# A nanobody against a DUF6950 family protein

The target is a DUF6950 family protein from the Rhizobium/Agrobacterium group.

Target sequence: MMCIEGALRAYVEAAEKQPVVWGESDCSAWAAKWVGAFHGRKLSVPHWRSQVEARQLIAEAGSLAALWTKVLSEYGLQQRYGAPEAGDVGIIETQVAGQVGVIFIHDALVVWRGEPAGARFLRPHPKAIVKVWALI

Starting nanobody, numbered sequentially along the chain: EVQLQASGGGLVQPGGSLRLSCAASGITSSIRITSWYRQAPGKQREVVATIFKGGLILYQDSVEGRFTISRDMAKNTVYLQMNSLKPEDTAVYFCNALARHGRAREYWGQGTQVTVSS

Here is the predicted structure of the unmutated complex.
Amino acid sequence: MMCIEGALRAYVEAAEKQPVVWGESDCSAWAAKWVGAFHGRKLSVPHWRSQVEARQLIAEAGSLAALWTKVLSEYGLQQRYGAPEAGDVGIIETQVAGQVGVIFIHDALVVWRGEPAGARFLRPHPKAIVKVWALI
Amino acid sequence: EVQLQASGGGLVQPGGSLRLSCAASGITSSIRITSWYRQAPGKQREVVATIFKGGLILYQDSVEGRFTISRDMAKNTVYLQMNSLKPEDTAVYFCNALARHGRAREYWGQGTQVTVSS
Repeated sequence: MMCIEGALRAYVEAAEKQPVVWGESDCSAWAAKWVGAFHGRKLSVPHWRSQVEARQLIAEAGSLAALWTKVLSEYGLQQRYGAPEAGDVGIIETQVAGQVGVIFIHDALVVWRGEPAGARFLRPHPKAIVKVWALI
Repeated sequence: EVQLQASGGGLVQPGGSLRLSCAASGITSSIRITSWYRQAPGKQREVVATIFKGGLILYQDSVEGRFTISRDMAKNTVYLQMNSLKPEDTAVYFCNALARHGRAREYWGQGTQVTVSS
């Protein structure tokens, strides 16, 4: 088993025990923490403390994908155009919640933090994958 | 390259303690993740504790509260303090590192046996 997959399993399991807190453990903050922990330096992200503040930041950027693009390009993470790999982060489009930030698991499964608690899993259609950044 | 040397295994009674060490050498600044794995007879190898370069620490549920992973950055050594040991902790323990120097590469130390029995 790749040690990325083992670490990701533990990261997901830890999240399953914790409530979602806006700005600390929502889908964006959770993915940012994953990337920062891997590379050993924090991402430079705007601050938010509520869903309302998050929506305003997203609106100012144009979309969640646009906001992630700004943050991750400044961080130096490379966009991946091929198949996602375990540990990659990205944006998918969902019917109910619109764009969400996710971490990719093996074989097209994704995971993210959604209210009220724990982690959500989905196998998105390829068309629903908006953008992917390589963790490596 | 990175080389890993695991040590500290042994035989202890239930409730006892052991401290495992994983000394890293080579291009140690490239290490992103260090983990302890264990493999009991007839079972698959499983991760028990992980420490990220950025300091995030994660545990398997069955060891949380009993095991503590830590590191000494000056010695390039990661430790696993194992307290309140149970017979089900009996396994060969391996340290593992994921390093990134160009591309991601995984490195394994040799196993160290931990046996918990009366």

All structures and binding effects described here are computed predictions, not laboratory measurements.

## CDR2 near the target's A37

The first step is G54H, in CDR2, where the glycine forms a backbone-to-backbone hydrogen bond with the target's A37. Compared with the starting design, our reference for now, the variant is predicted to bind far worse. The model cannot place it reliably on the target. Such a close backbone approach may leave little room for a side chain.

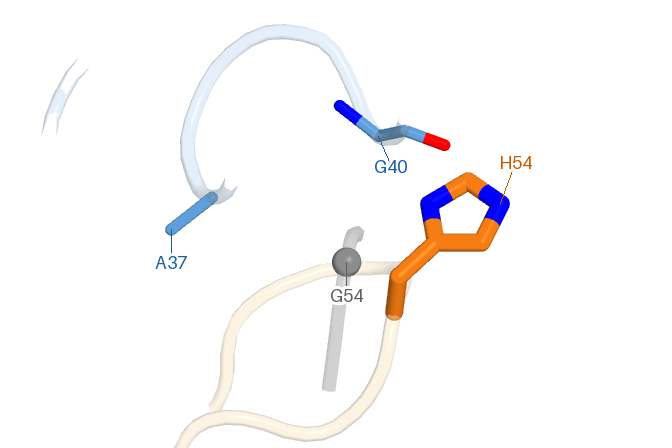
G54H beside the target's A37 and G40, with the old residue in gray, the new one in orange and target residues in blue. Throughout, dashed lines are the polar contacts of just the one model drawn; the text follows the consensus of the predictions, so the two can differ.

G54Y puts tyrosine in place of the same hydrogen-bonded glycine. The modelled interface is far less stable, again with no dependable binding geometry. Both rings may be too bulky, or the loop may need a backbone conformation that glycine adopts most easily.

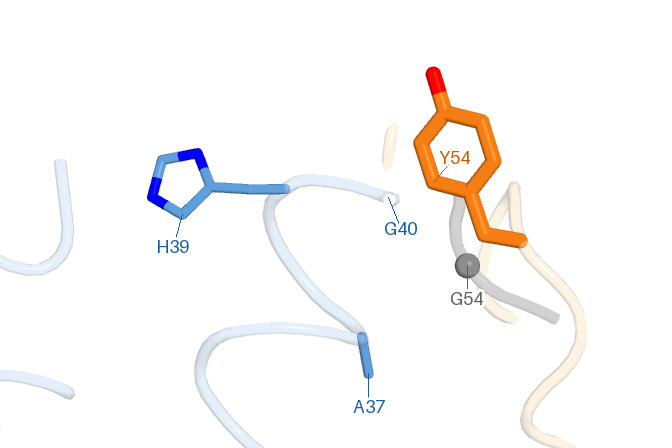
G54Y with the target's A37, H39 and G40.

Further along CDR2, I57P replaces an isoleucine that has no persistent contact with the target. The prediction marks this variant as strongly affinity-lowering, and its position on the target is uncertain. Proline restricts the backbone and lacks an amide hydrogen, so it could distort the segment carrying the binder's L56 and L58, which do touch the target.

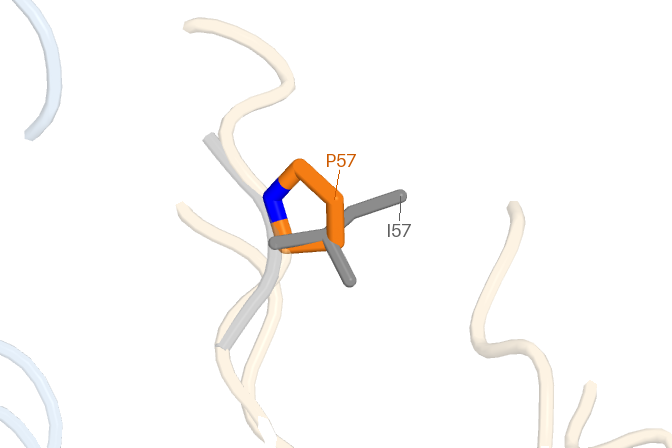
I57P, with no target residue near enough to be drawn.

## Contacts with the target's helices

Next comes E106I in CDR3, where the glutamate lies against the target's C3 and hydrogen-bonds to its backbone. Predicted binding is greatly diminished, and no reliable arrangement of the complex emerges. Isoleucine's side chain cannot form hydrogen bonds, so a polar anchor is probably lost.

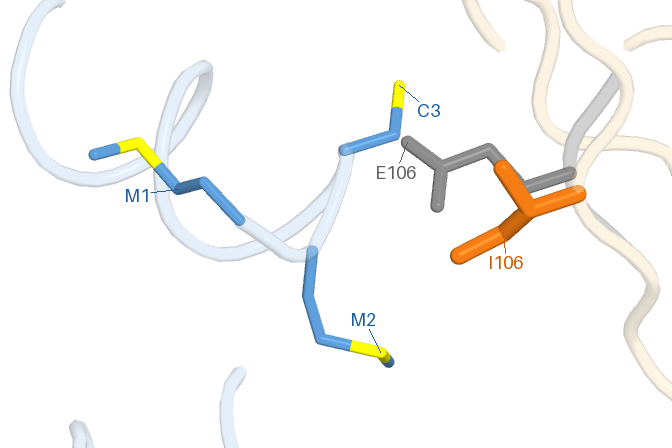
E106I with the target's M1, M2 and C3.

F52Y adds a hydroxyl to a CDR2 phenylalanine that nestles among the target's A7, W34, A37 and F38. Relative to the reference, it greatly weakens the computed association, leaving the binding mode unresolved. This nonpolar patch may offer the hydroxyl neither space nor a partner.

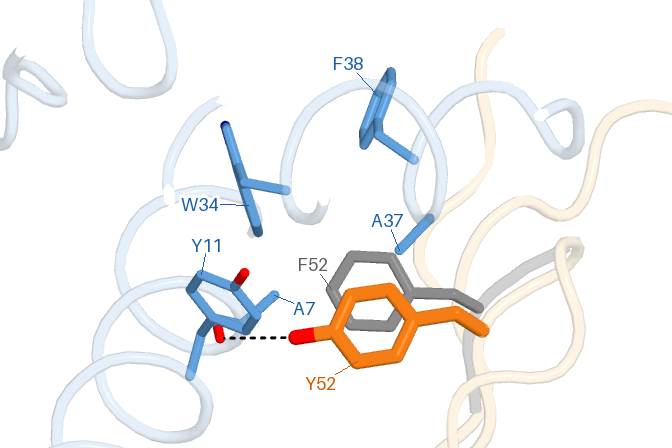
F52Y with the target's A7, Y11, W34, A37 and F38.

L56I swaps a CDR2 leucine, which rests against the target's Y11 and A37, for its isomer. With it, the binder is expected to grip far worse, and the model finds no trustworthy fit. Isoleucine branches closer to the backbone, so shape may matter here as well as hydrophobicity.

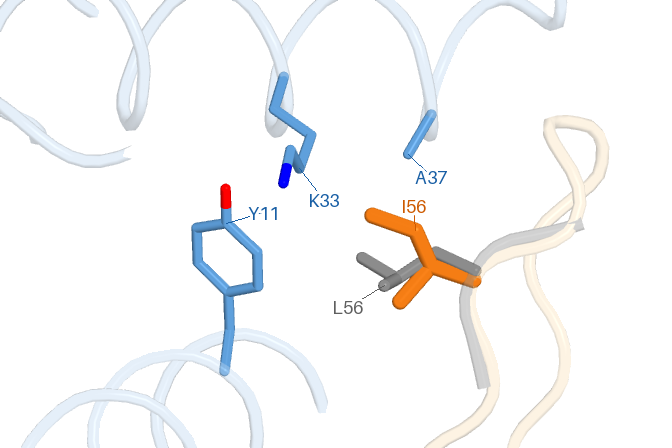
L56I with the target's Y11, K33 and A37.

## CDR3 and the ends of the target chain

N96L changes an asparagine at the base of CDR3 that only grazes the target's C3. Against the reference, its predicted binding is judged better, and it becomes the new reference. The leucine settles against C3, and the binder's I33 now reaches that cysteine too. Removing a polar amide from these nonpolar surroundings may be what helps.

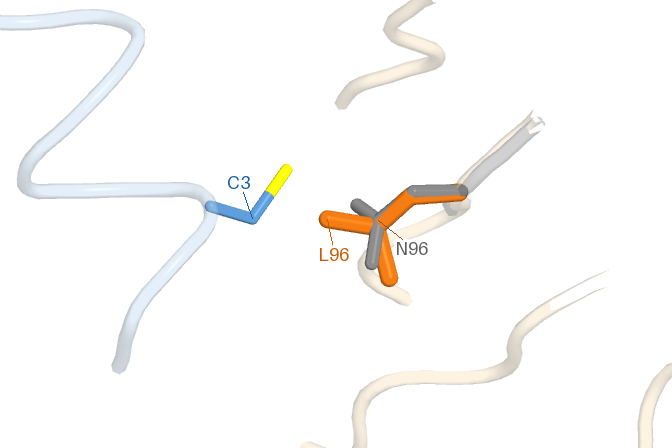
N96L with the target's C3.

E106W returns to the CDR3 glutamate, which in this reference touches the target's M1, M2 and C3 and hydrogen-bonds to the backbone of M2 and C3. The computed interface is far less stable, with no well-defined placement. Like isoleucine, tryptophan cannot stand in for a carboxylate, which supports the idea that these hydrogen bonds anchor the binder.

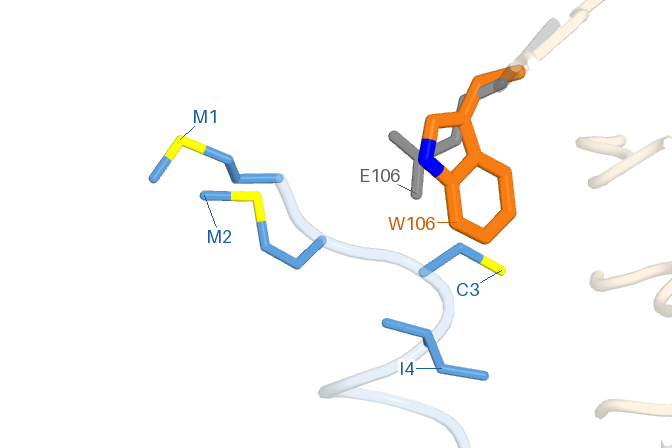
E106W with the target's M1, M2, C3 and I4.

R100L replaces a CDR3 arginine that lies against the target's terminal I136 and hydrogen-bonds to its backbone. The variant is predicted to be affinity-enhancing, so it joins N96L in the reference. Leucine keeps the contact with I136 but gives up the hydrogen bond. A nonpolar side chain may suit this neighbor better, since it avoids the cost of stripping water from a charged group.

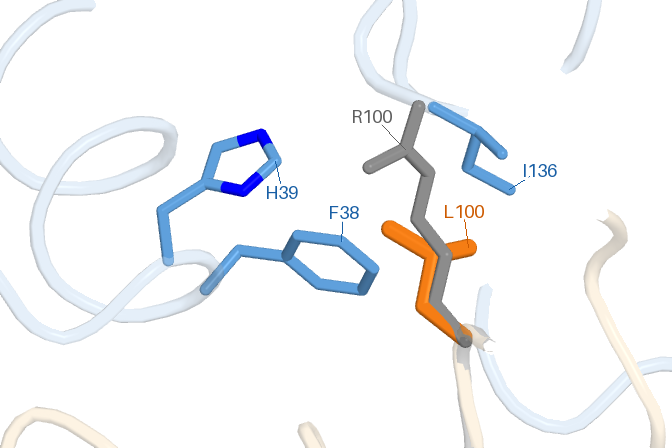
R100L with the target's F38, H39 and I136.

## The patch around the target's W34

Here F52W is examined, enlarging the CDR2 ring that contacts the target's A7, W34, A37 and F38. Modelled binding is sharply diminished. Tryptophan touches the same residues, so the contacts alone do not explain the drop. Taken with the tyrosine result, it suggests a site that resists anything larger or more polar than phenylalanine.

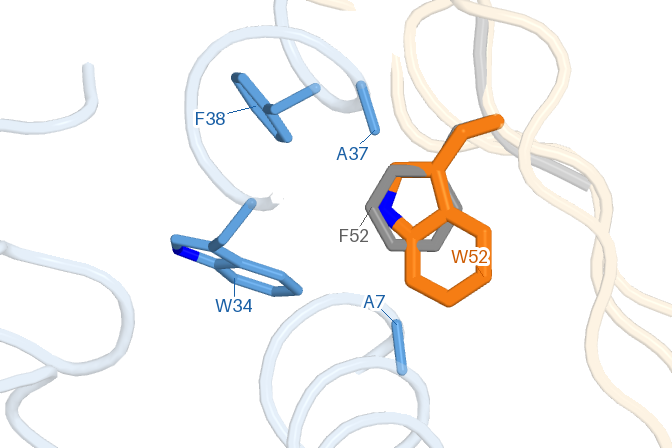
F52W with the target's A7, W34, A37 and F38.

F52L gives the binder a smaller, aliphatic side chain where the ring meets those same target residues. It strengthens the predicted association and is carried forward with N96L and R100L. Leucine retains W34, A37 and F38 but no longer reaches A7, which the binder's L58 picks up. The binder's K53 also gains the target's H39, while its E106 loses side-by-side contact with the target's M2. A compact, nonpolar residue plausibly lets CDR2 seat more comfortably, consistent with the results for both larger rings.

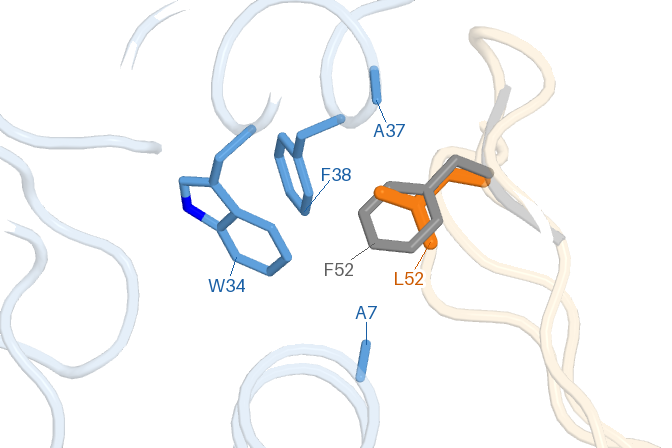
F52L with the target's A7, W34, A37 and F38.

## Around the target's H39 and C3

In CDR1, R32L replaces an arginine that runs alongside the target's F38 and H39. With this substitution, the binder is predicted to grip far worse. Leucine touches F38 but not H39, and the binder's L52 loses F38, although its framework Y37 gains the target's M2. Arginine's reach or polar tip may help hold this edge of the interface in position.

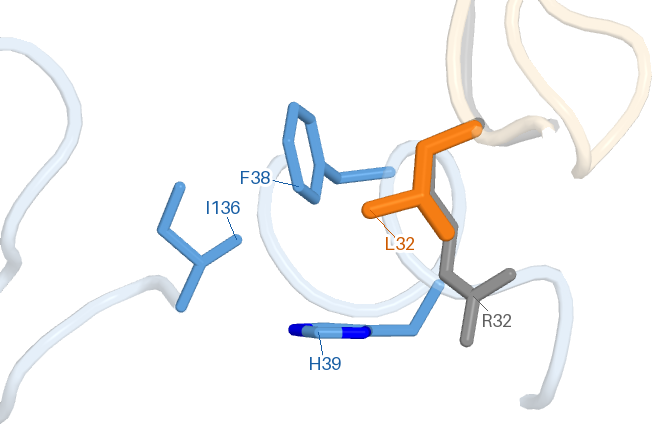
R32L with the target's F38, H39 and I136.

R32Y tries an aromatic ring where the same arginine meets the target's F38 and H39. Its computed binding is judged worse than the reference's, though by less than with leucine. Tyrosine keeps both neighbors. In the framework, Y37 contacts the target's M2 and hydrogen-bonds to its backbone, and V47 meets the target's G6, but CDR3's L98 loses the target's M1. These shifts do not clearly explain the decline. Reaching H39 may limit the damage, while arginine's charge or flexibility may supply something further.

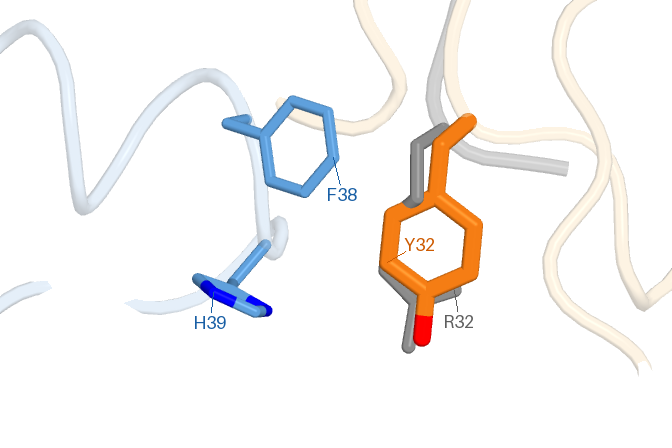
R32Y with the target's F38 and H39.

L96G removes the CDR3 side chain that now rests against the target's C3. The modelled interface is about as stable as before, and the reference keeps its leucine. Glycine only brushes C3. The binder's I33 gains the target's A7 as L58 loses it, and the binder's Y37 and E106 both meet the target's M2. Leucine's own contact thus seems dispensable in this background: the earlier gain may owe more to removing asparagine, or these adjustments may compensate.

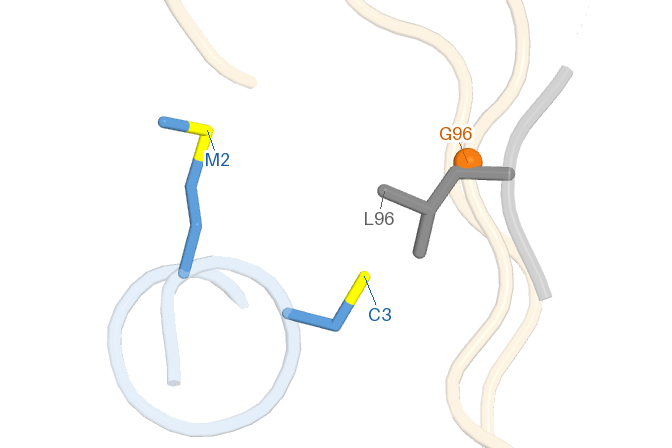
L96G with the target's M2 and C3.

K53L replaces a CDR2 lysine that touches the target's H39 and G40 and forms a backbone-to-backbone hydrogen bond with its A37. The prediction classes the variant as roughly affinity-preserving, and the reference stays unchanged. Leucine still meets H39 and G40, the hydrogen bond is no longer seen, and the binder's E106 regains contact with the target's M2. Neither lysine's charge nor that particular bond appears essential.

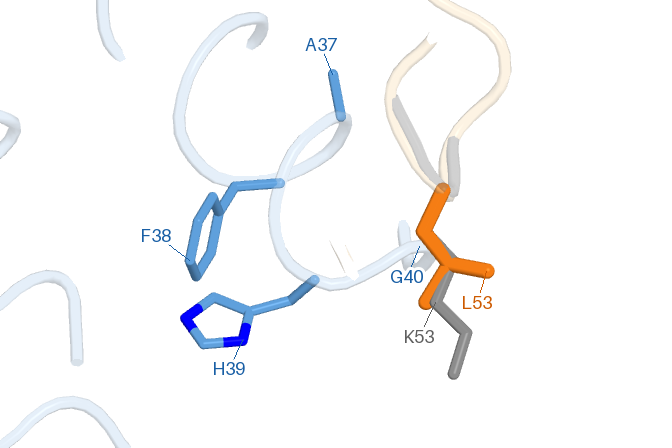
K53L with the target's A37, F38, H39 and G40.

## The assembled interface

The best design carries F52L, N96L and R100L. It is predicted to bind far better than the starting nanobody, and its interface is modelled with confidence.

Final sequence: EVQLQASGGGLVQPGGSLRLSCAASGITSSIRITSWYRQAPGKQREVVATILKGGLILYQDSVEGRFTISRDMAKNTVYLQMNSLKPEDTAVYFCLALALHGRAREYWGQGTQVTVSS

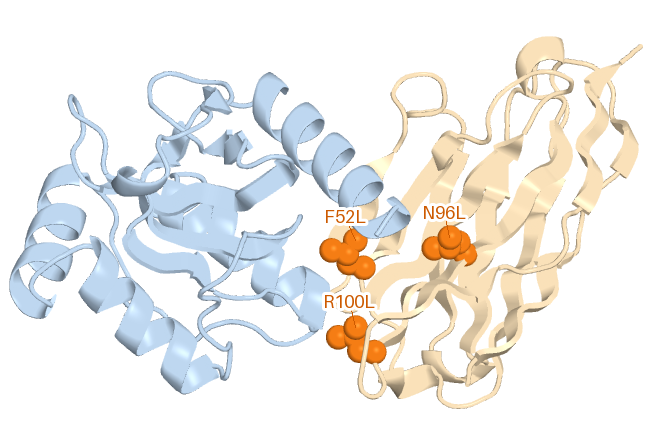
The whole final complex, with the target in pale blue, the binder in pale orange and the side chains that differ from the start as orange spheres.

The predictions favor a nonpolar center with well-fitted side chains. The binder's I33 and L98 cover the target's C3, I4 and F38, while L52, L56 and L58 cover its A7, A10, Y11, W34 and A37. Leucine is preferred to aromatic rings at binder position 52 and to isoleucine at 56. It also beats arginine at 100, facing the target's F38 and I136. Position 96 does better with leucine than asparagine but tolerates glycine, and 53 accepts lysine or leucine.

Around that center, the predictions favor keeping the binder's G54 for its backbone bond to the target's A37, E106 for its bonds to the backbone of the target's M2 and C3, and R32 beside the target's F38 and H39. The framework's D61 and E64 form salt bridges with the target's K17, although their contribution is untested. The changes to avoid, on these predictions, are larger rings at 52, bulk at 54, isoleucine at 56, proline at 57, and hydrophobic replacements for R32 or E106.